A site rich in acidic and greasy side chains poses a double problem: a binder has to cover the hydrocarbon without stranding carboxylates or backbone polar groups away from water. The site here, on a DUF2384 domain-containing protein from Microvirga sp. VF16, mixed both kinds of surface across short strands and neighbouring helices. The binder was a nanobody. All structures and changes in binding were computed, and none was measured.

Target: MEAFTEAVAEAIAEHHRAGRSVYGTDADGDLCEFPPEGPLRKLSEVEVEIVLRVVDWAGSLEQAWAWYRRQALPGFGGLTADELVKHGRAEAVRSYLDRVGSGGFA

Starting nanobody: QVQLVESGGGLVQPGGSLRLSCAASRSVSNIGNMGWYRQAPGKERESVASHPSLAAPNYADSVKGRFTISRDNAKNTVYLQMNSLKPEDTAVYYCTTRLRRDSPLSWGQGTQVTVSS

Modelled complex:
């Protein structure tokens, strides 16, 4: 783990105590997930693309990542965006967002 | 899309100190790399310092040991503490951010730092 300011380190620890991942850039300049346990995981371009598409609707990055991982998408048999992307169905997620996103999620 | 607003520039004598601040308009900047560039008259912009959100900061050789970059993500703000200032540090200083290394930088308008007797 690289050295951080005290404020950054305490913010990371607070999220980790709550069982939540922290998201940010590593030394290589790549976006990563820093989970409560385990090493930094580099984020795929696809998952970042999808999460950023919904961040304004979700209200925060935390809520956008929660949606990505936990919200079942209507019409996909209970699968989340995360699960669809992991099964090679990222285009299904993009199409869903295109359908609902031309005026936002309202 | 992100707006970056620098403050803290000014005129200072050699050996003096200044602290620059840069507020970002969006909290998404907190997960990206934030940094500082500078441009002296007649010269190209150069990186001064950068701070990935989950890694140690980096510095140009010319400022190591004198300048310190820090972040306050609760305020969407990055700072540059500049100590032991020299006349060659005279430049417009720009706050920058990007989400990943292959993305274009977003730039603030810049703040003038002048180190002169």
């Amino acid at each position: 783990m690289e050295a951080f300011t005290e404020a950054v380190a305490e913010a990371i620890a607070e999220h980790h105590r709550a069982g939540r991942s922290v998201y940010g850039t590593d030394a290589d300049g790549d976006l990563c997930e820093f989970p409560p346990e385990g090493p930094l995981r580099k984020l795929s371009e696809v998952e970042v693309e999808i999460v950023l598409r919904v961040v304004d609707w979700a209200g925060s990055l935390e809520q956008a990542w929660a949606w990505y991982r936990r919200q079942a998408l209507p019409g996909f048999g209970g699968l989340t965006a995360d699960e669809l992307v992991k099964h090679g169905r990222a285009e299904a997620v993009r199409s869903y967002l295109d359908r609902v996103g031309s005026g936002g999620f309202a | 899309q992100v707006q970056l607003v620098e403050s803290g520039g000014g005129l200072v004598q050699p050996g003096g100190s200044l602290r620059l601040s840069c507020a970002a308009s969006r909290s998404v900047s907190n997960i990206g790399n934030m940094g500082w560039y500078r441009q002296a008259p007649g010269k190209e912009r150069e990186s001064v310092a950068s701070h990935p959100s989950l890694a140690a900061p980096n510095y140009a050789d010319s400022v190591k040991g004198r300048f310190t970059i820090s972040r306050d993500n609760a305020k969407n703000t990055v700072y540059l503490q500049m100590n032991s200032l020299k006349p060659e540090d005279t430049a417009v200083y720009y706050c920058t951010t990007r989400l990943r290394r292959d993305s274009p930088l977003s730039w603030g308008q810049g703040t003038q730092v002048t180190v002169s007797s």

Numbering runs sequentially along each chain rather than by an antibody scheme. Every swap was made in the nanobody and judged against the working design, the best up to that point.

## Mutant 1: P52N/S53Y/L99R/R100Y

Predicted binding after P52N/S53Y/L99R/R100Y fell sharply, and no reliable pose emerged. In CDR2, P52 had rested on the target's T25 while S53 hydrogen-bonded to it; L99 and R100, in CDR3, had only grazed the target. Tyrosine may have crowded the strand, but four simultaneous swaps left the cause open.

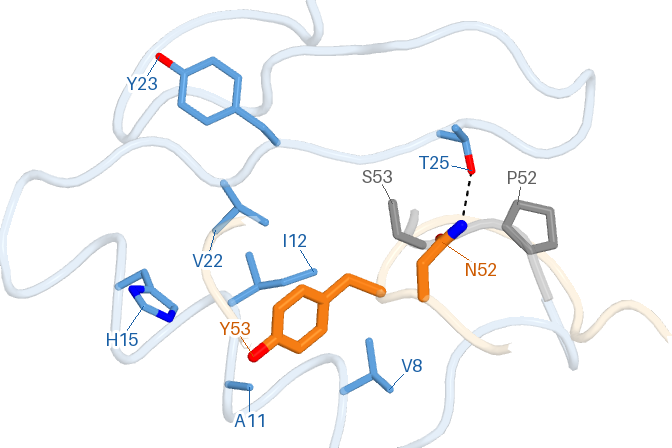
S53Y and P52N near target V22, Y23 and T25, with old side chains gray, new ones orange and target residues blue, as in all close-ups. These views use one predicted model apiece and draw its polar contacts as dashes; the discussion ignores those that don't recur across predictions.

## Mutant 2: L54F

With L54F, the nanobody was expected to bind far worse, and it could not be placed with confidence. L54 in CDR2 had packed against target I12 and G24 and paired its backbone with T25. A rigid ring probably did not fit where leucine had, disturbing that pairing.

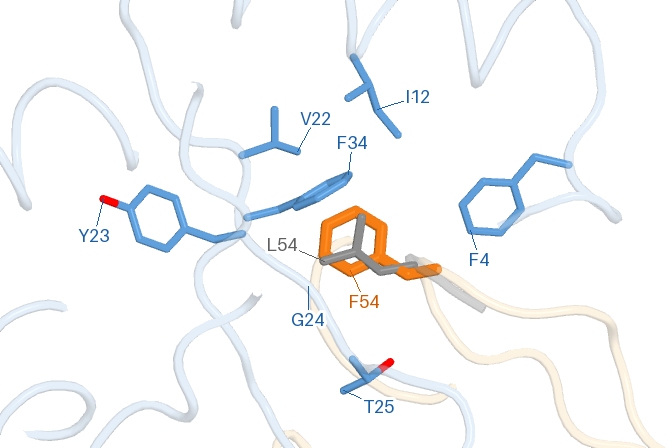
L54F beside target I12, G24 and T25.

## Mutant 3: L99N

For L99N, the prediction was a large loss of binding, with no dependable pose. L99 had only brushed target T25, G29, L31 and L52, so its contacts hardly explain the damage. Perhaps a polar amide suited this partly greasy spot poorly, or leucine supported the shape of CDR3.

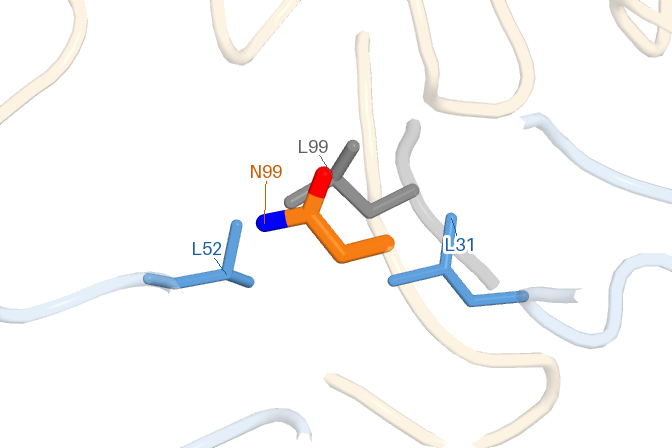
L99N near target L31 and L52.

## Mutant 4: R26N/G32S/L54S/A56H

In the modelled complex, R26N/G32S/L54S/A56H bound much less favorably than the working design and found no convincing pose. The swaps removed the charge behind R26's salt bridge to target D56 and the leucine that lay against target I12. Either could have mattered; G32 and A56 had made only glancing contact.

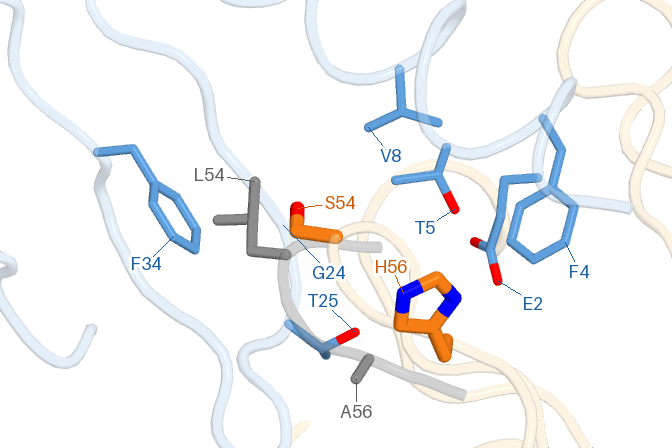
L54S and A56H among target E2, F4, G24 and T25.

## Mutant 5: P52L

Computed binding after P52L dropped steeply, leaving no trustworthy pose. Proline had packed on target T25. Leucine is also hydrophobic, so proline's compact shape or its restraint of the CDR2 backbone was probably what counted.

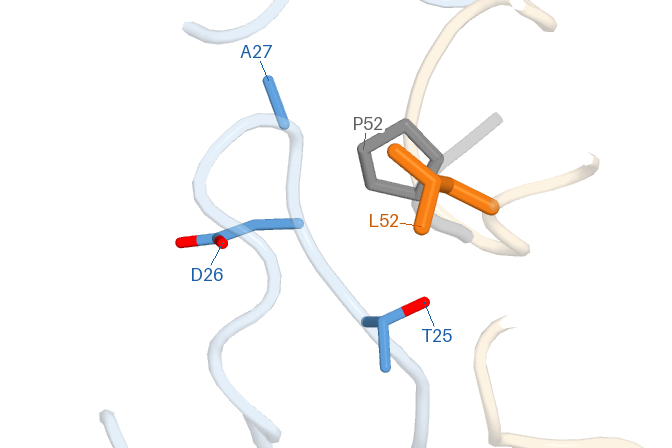
P52L next to target T25, D26 and A27.

## Mutant 6: R100F

Given R100F, the nanobody was predicted to bind better. Arginine had scarcely reached target G29, L31 and V48, whereas phenylalanine packed against L31, S44, E45 and V48. The ring apparently covered a greasy patch between strand and helix. The nanobody's V28 also gained target L52, although I31 lost G24 and R101 lost a backbone bond to G29. This became the working design.

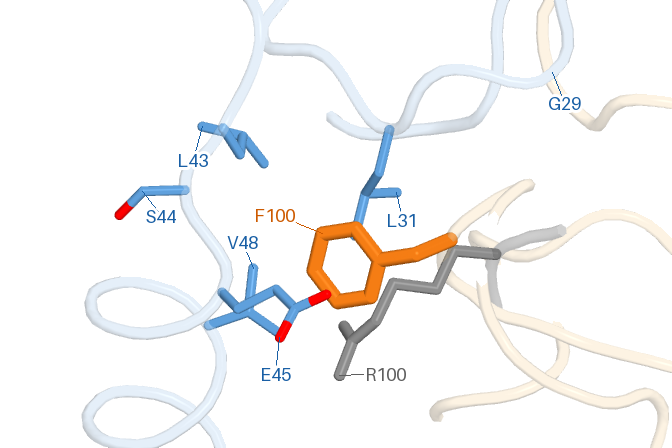
R100F against target L31, S44, E45 and V48.

## Mutant 7: P52T/S103N

For P52T/S103N, modelled binding worsened. Threonine kept the packing on target T25 and added a hydrogen bond to the D26 backbone, but the nanobody's A55 came off D26. Position 103 skimmed target E45 either way. The extra bond may not have repaid the loss of proline, though neither swap was tested alone.

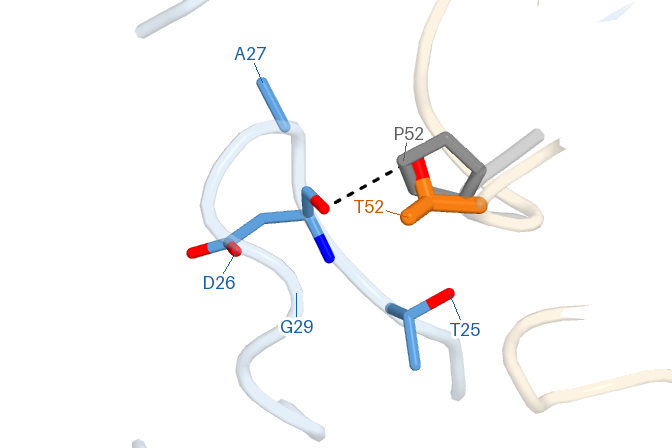
P52T near target T25, D26 and A27.

## Mutant 8: V28N/A56V

As computed, V28N/A56V bound less favorably than the working design. Asparagine in CDR1 still lay on target L52, and valine in CDR2 firmed up a faint contact with target F4, while the nanobody's I31 lost target W65. Putting an amide against leucine was a plausible cost, but not an isolated one.

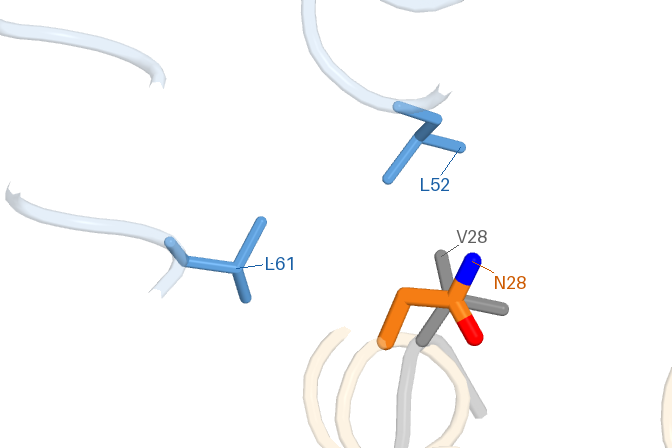
V28N near target L52 and L61.

## Mutant 9: V28W/I31K/A56F/R101Y

Predicted binding after V28W/I31K/A56F/R101Y was greatly reduced, without a credible pose. I31 had sat among target Y23, L31, L61 and W65, poor company for a lysine charge. R101 had formed a salt bridge with target D30, which tyrosine cannot do. Large rings at 28 and 56 further obscured the cause.

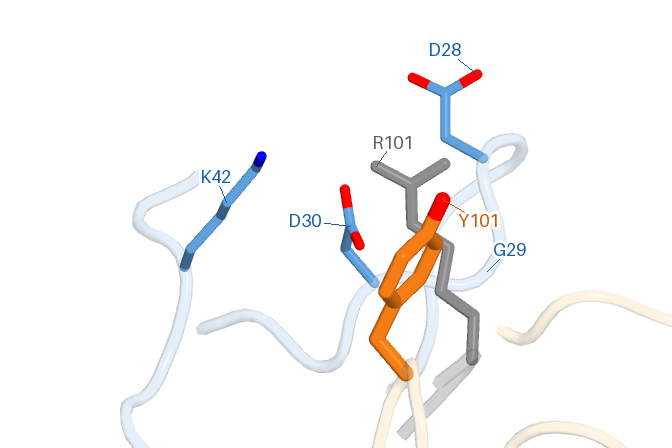
R101Y, overlaid on the earlier design's pose, near target D28, G29, D30 and K42.

## Mutant 10: A55G/L99I/D102S/S103R

With A55G/L99I/D102S/S103R, the nanobody was expected to bind better, and its pose shifted. D102 had lacked a steady partner, whereas serine hydrogen-bonded to target E45 through both side chain and backbone. Removing a carboxylate from this acidic neighbourhood plausibly helped. I99 packed on target L52 in place of L31, and R103 only grazed E49.

G55 gave up alanine's packing on target D26 and A27, which the nanobody's P52 took over. I31 traded target L31, L61 and W65 for L52. No single swap could claim the gain, and all four were carried forward.

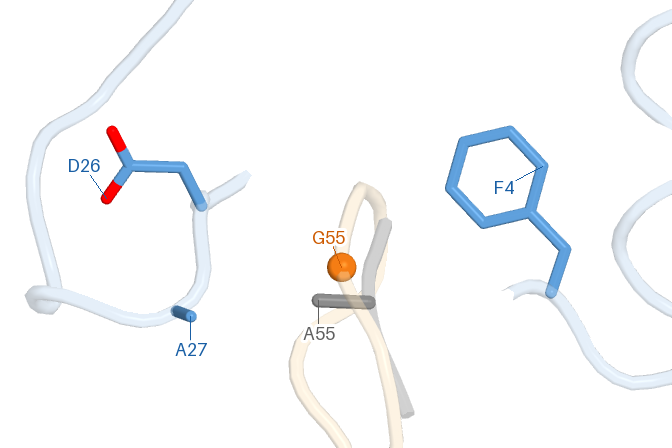
A55G near target F4, D26 and A27.

## Mutant 11: R26H/P52T/R101Q/S102R

For R26H/P52T/R101Q/S102R, the forecast was far weaker binding, and the pose became uncertain. The swaps took away the arginines that bridged to target D56 and D30, the serine hydroxyl that bonded to E45, and the proline lying on D26 and A27. A new arginine at 102 evidently did not compensate.

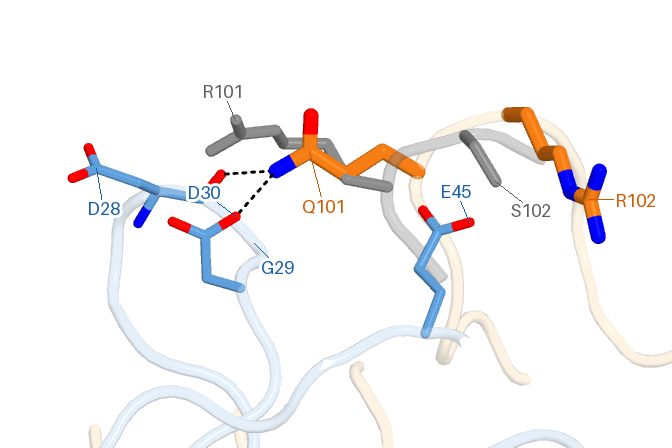
R101Q and S102R near target D28, D30 and E45.

## Mutant 12: S53A/L105P

In the model, S53A/L105P bound more favorably than the working design and replaced it. Alanine lost serine's side-chain hydrogen bond to the target T25 backbone, but kept the main-chain bonds and packed on G24. Position 105 in CDR3 made no lasting target contact before or after. The gain could have come from the methyl group's fit, from proline stiffening the loop, or both.

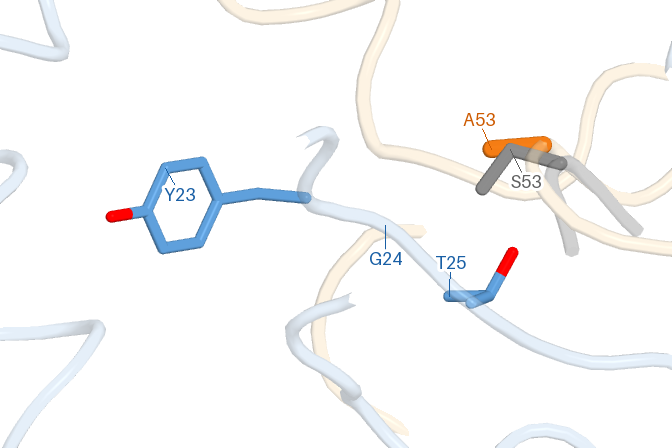
S53A against target Y23, G24 and T25.

## Mutant 13: G32D/N33R/P52I/P57F

Computed binding after G32D/N33R/P52I/P57F was much poorer, with no well-defined pose. G32 had grazed target T25 and the N33 backbone had bonded to it; P52 had covered target D26 and A27, and P57 had met T5. Every replacement was larger, so crowding seemed likely, though no one swap could be blamed.

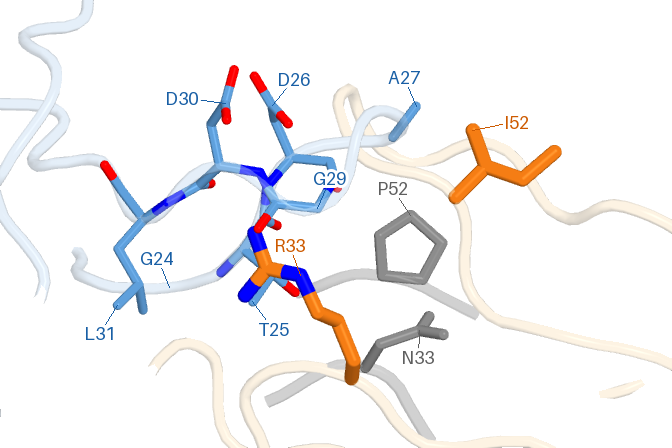
P52I and N33R, overlaid on the earlier design's pose, near target T25, D26 and A27.

## Mutant 14: G55A/F100R

With the two reversions G55A/F100R, the nanobody was predicted to bind worse. Alanine regained target D26 and A27, and the nanobody's V28 and I31 moved from target L52 toward L61. Arginine formed a salt bridge with target E45 and lay along V48, E49 and L52, but lost the ring's contact with L31. Together with mutant 6, this suggested that aromatic packing was worth more here than an ion pair.

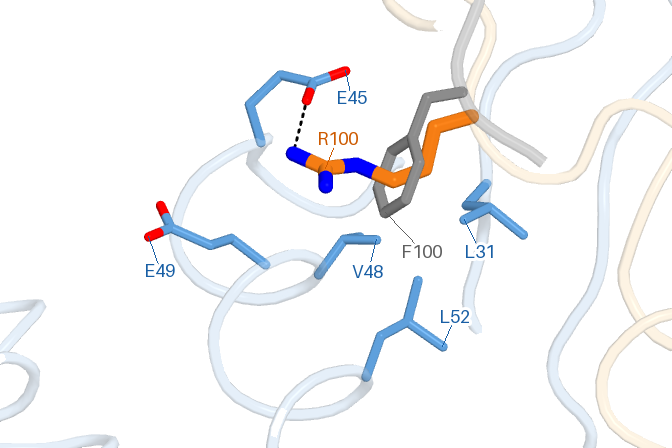
F100R among target L31, E45, V48, E49 and L52.

## Mutant 15: I31Y

For I31Y, modelled binding declined. Tyrosine kept isoleucine's contacts with target Y23, T25 and L52 and reached G24, V48 and L61 as well. However, the nanobody's R26 lost its salt bridge to target D56, and F100 lost L52. The ring seems to have won its contacts at its neighbours' expense.

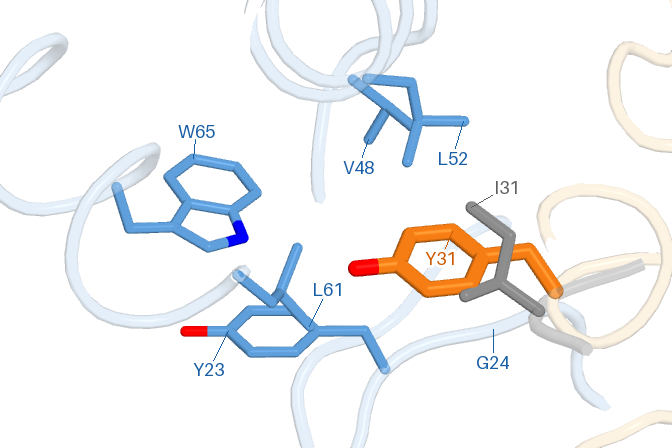
I31Y among target Y23, G24, V48, L52 and L61.

## Mutant 16: V28L/I99Y

In the computed complex, V28L/I99Y bound far less favorably than the working design. Leucine preserved valine's packing on target L52 and V55, and the nanobody's N33 gained packing on T25. Tyrosine lost isoleucine's hold on target L52 and merely brushed T25 and L31. That made position 99 the likelier culprit, though the contacts hardly account for so large a fall.

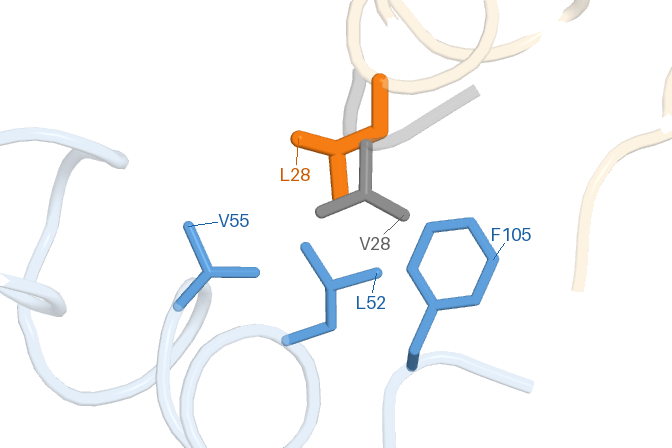
V28L near target L52, V55 and F105.

## What the target wants

The best design was mutant 12, carrying S53A/A55G/L99I/R100F/D102S/S103R/L105P. It had a confidently modelled interface and was predicted to bind far better than the starting nanobody.

Final nanobody: QVQLVESGGGLVQPGGSLRLSCAASRSVSNIGNMGWYRQAPGKERESVASHPALGAPNYADSVKGRFTISRDNAKNTVYLQMNSLKPEDTAVYYCTTRIFRSRPPSWGQGTQVTVSS

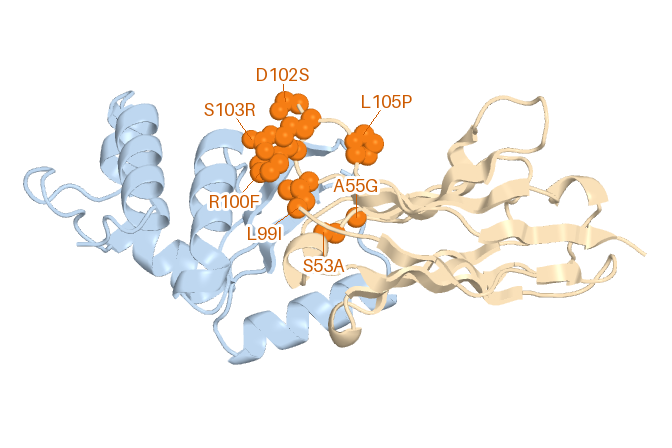
The whole final complex, with the target pale blue, the nanobody pale orange and side chains that differ from the start as orange spheres.

The predictions favored a nanobody that gripped target T25 through backbone hydrogen bonds from positions 31, 33, 53 and 54. The side chains around that grip were compact: proline at 52, a small residue at 53, and leucine at 54 against target I12, G24 and C32.

On the greasy surface, they favored phenylalanine at 100, spanning target L31, V48 and L52, with branched aliphatic residues at 28, 31 and 99 gathered around L52. The acids were met by R26 at target D56, R101 at D30 and S102 at E45, although none of these three positions was tested alone.

They disfavored replacing P52, putting rings at 31 or 54, making 99 polar and returning 100 to arginine. Extra contacts or a new salt bridge did not guarantee better predicted binding, apparently because they could come at the cost of interactions already in place.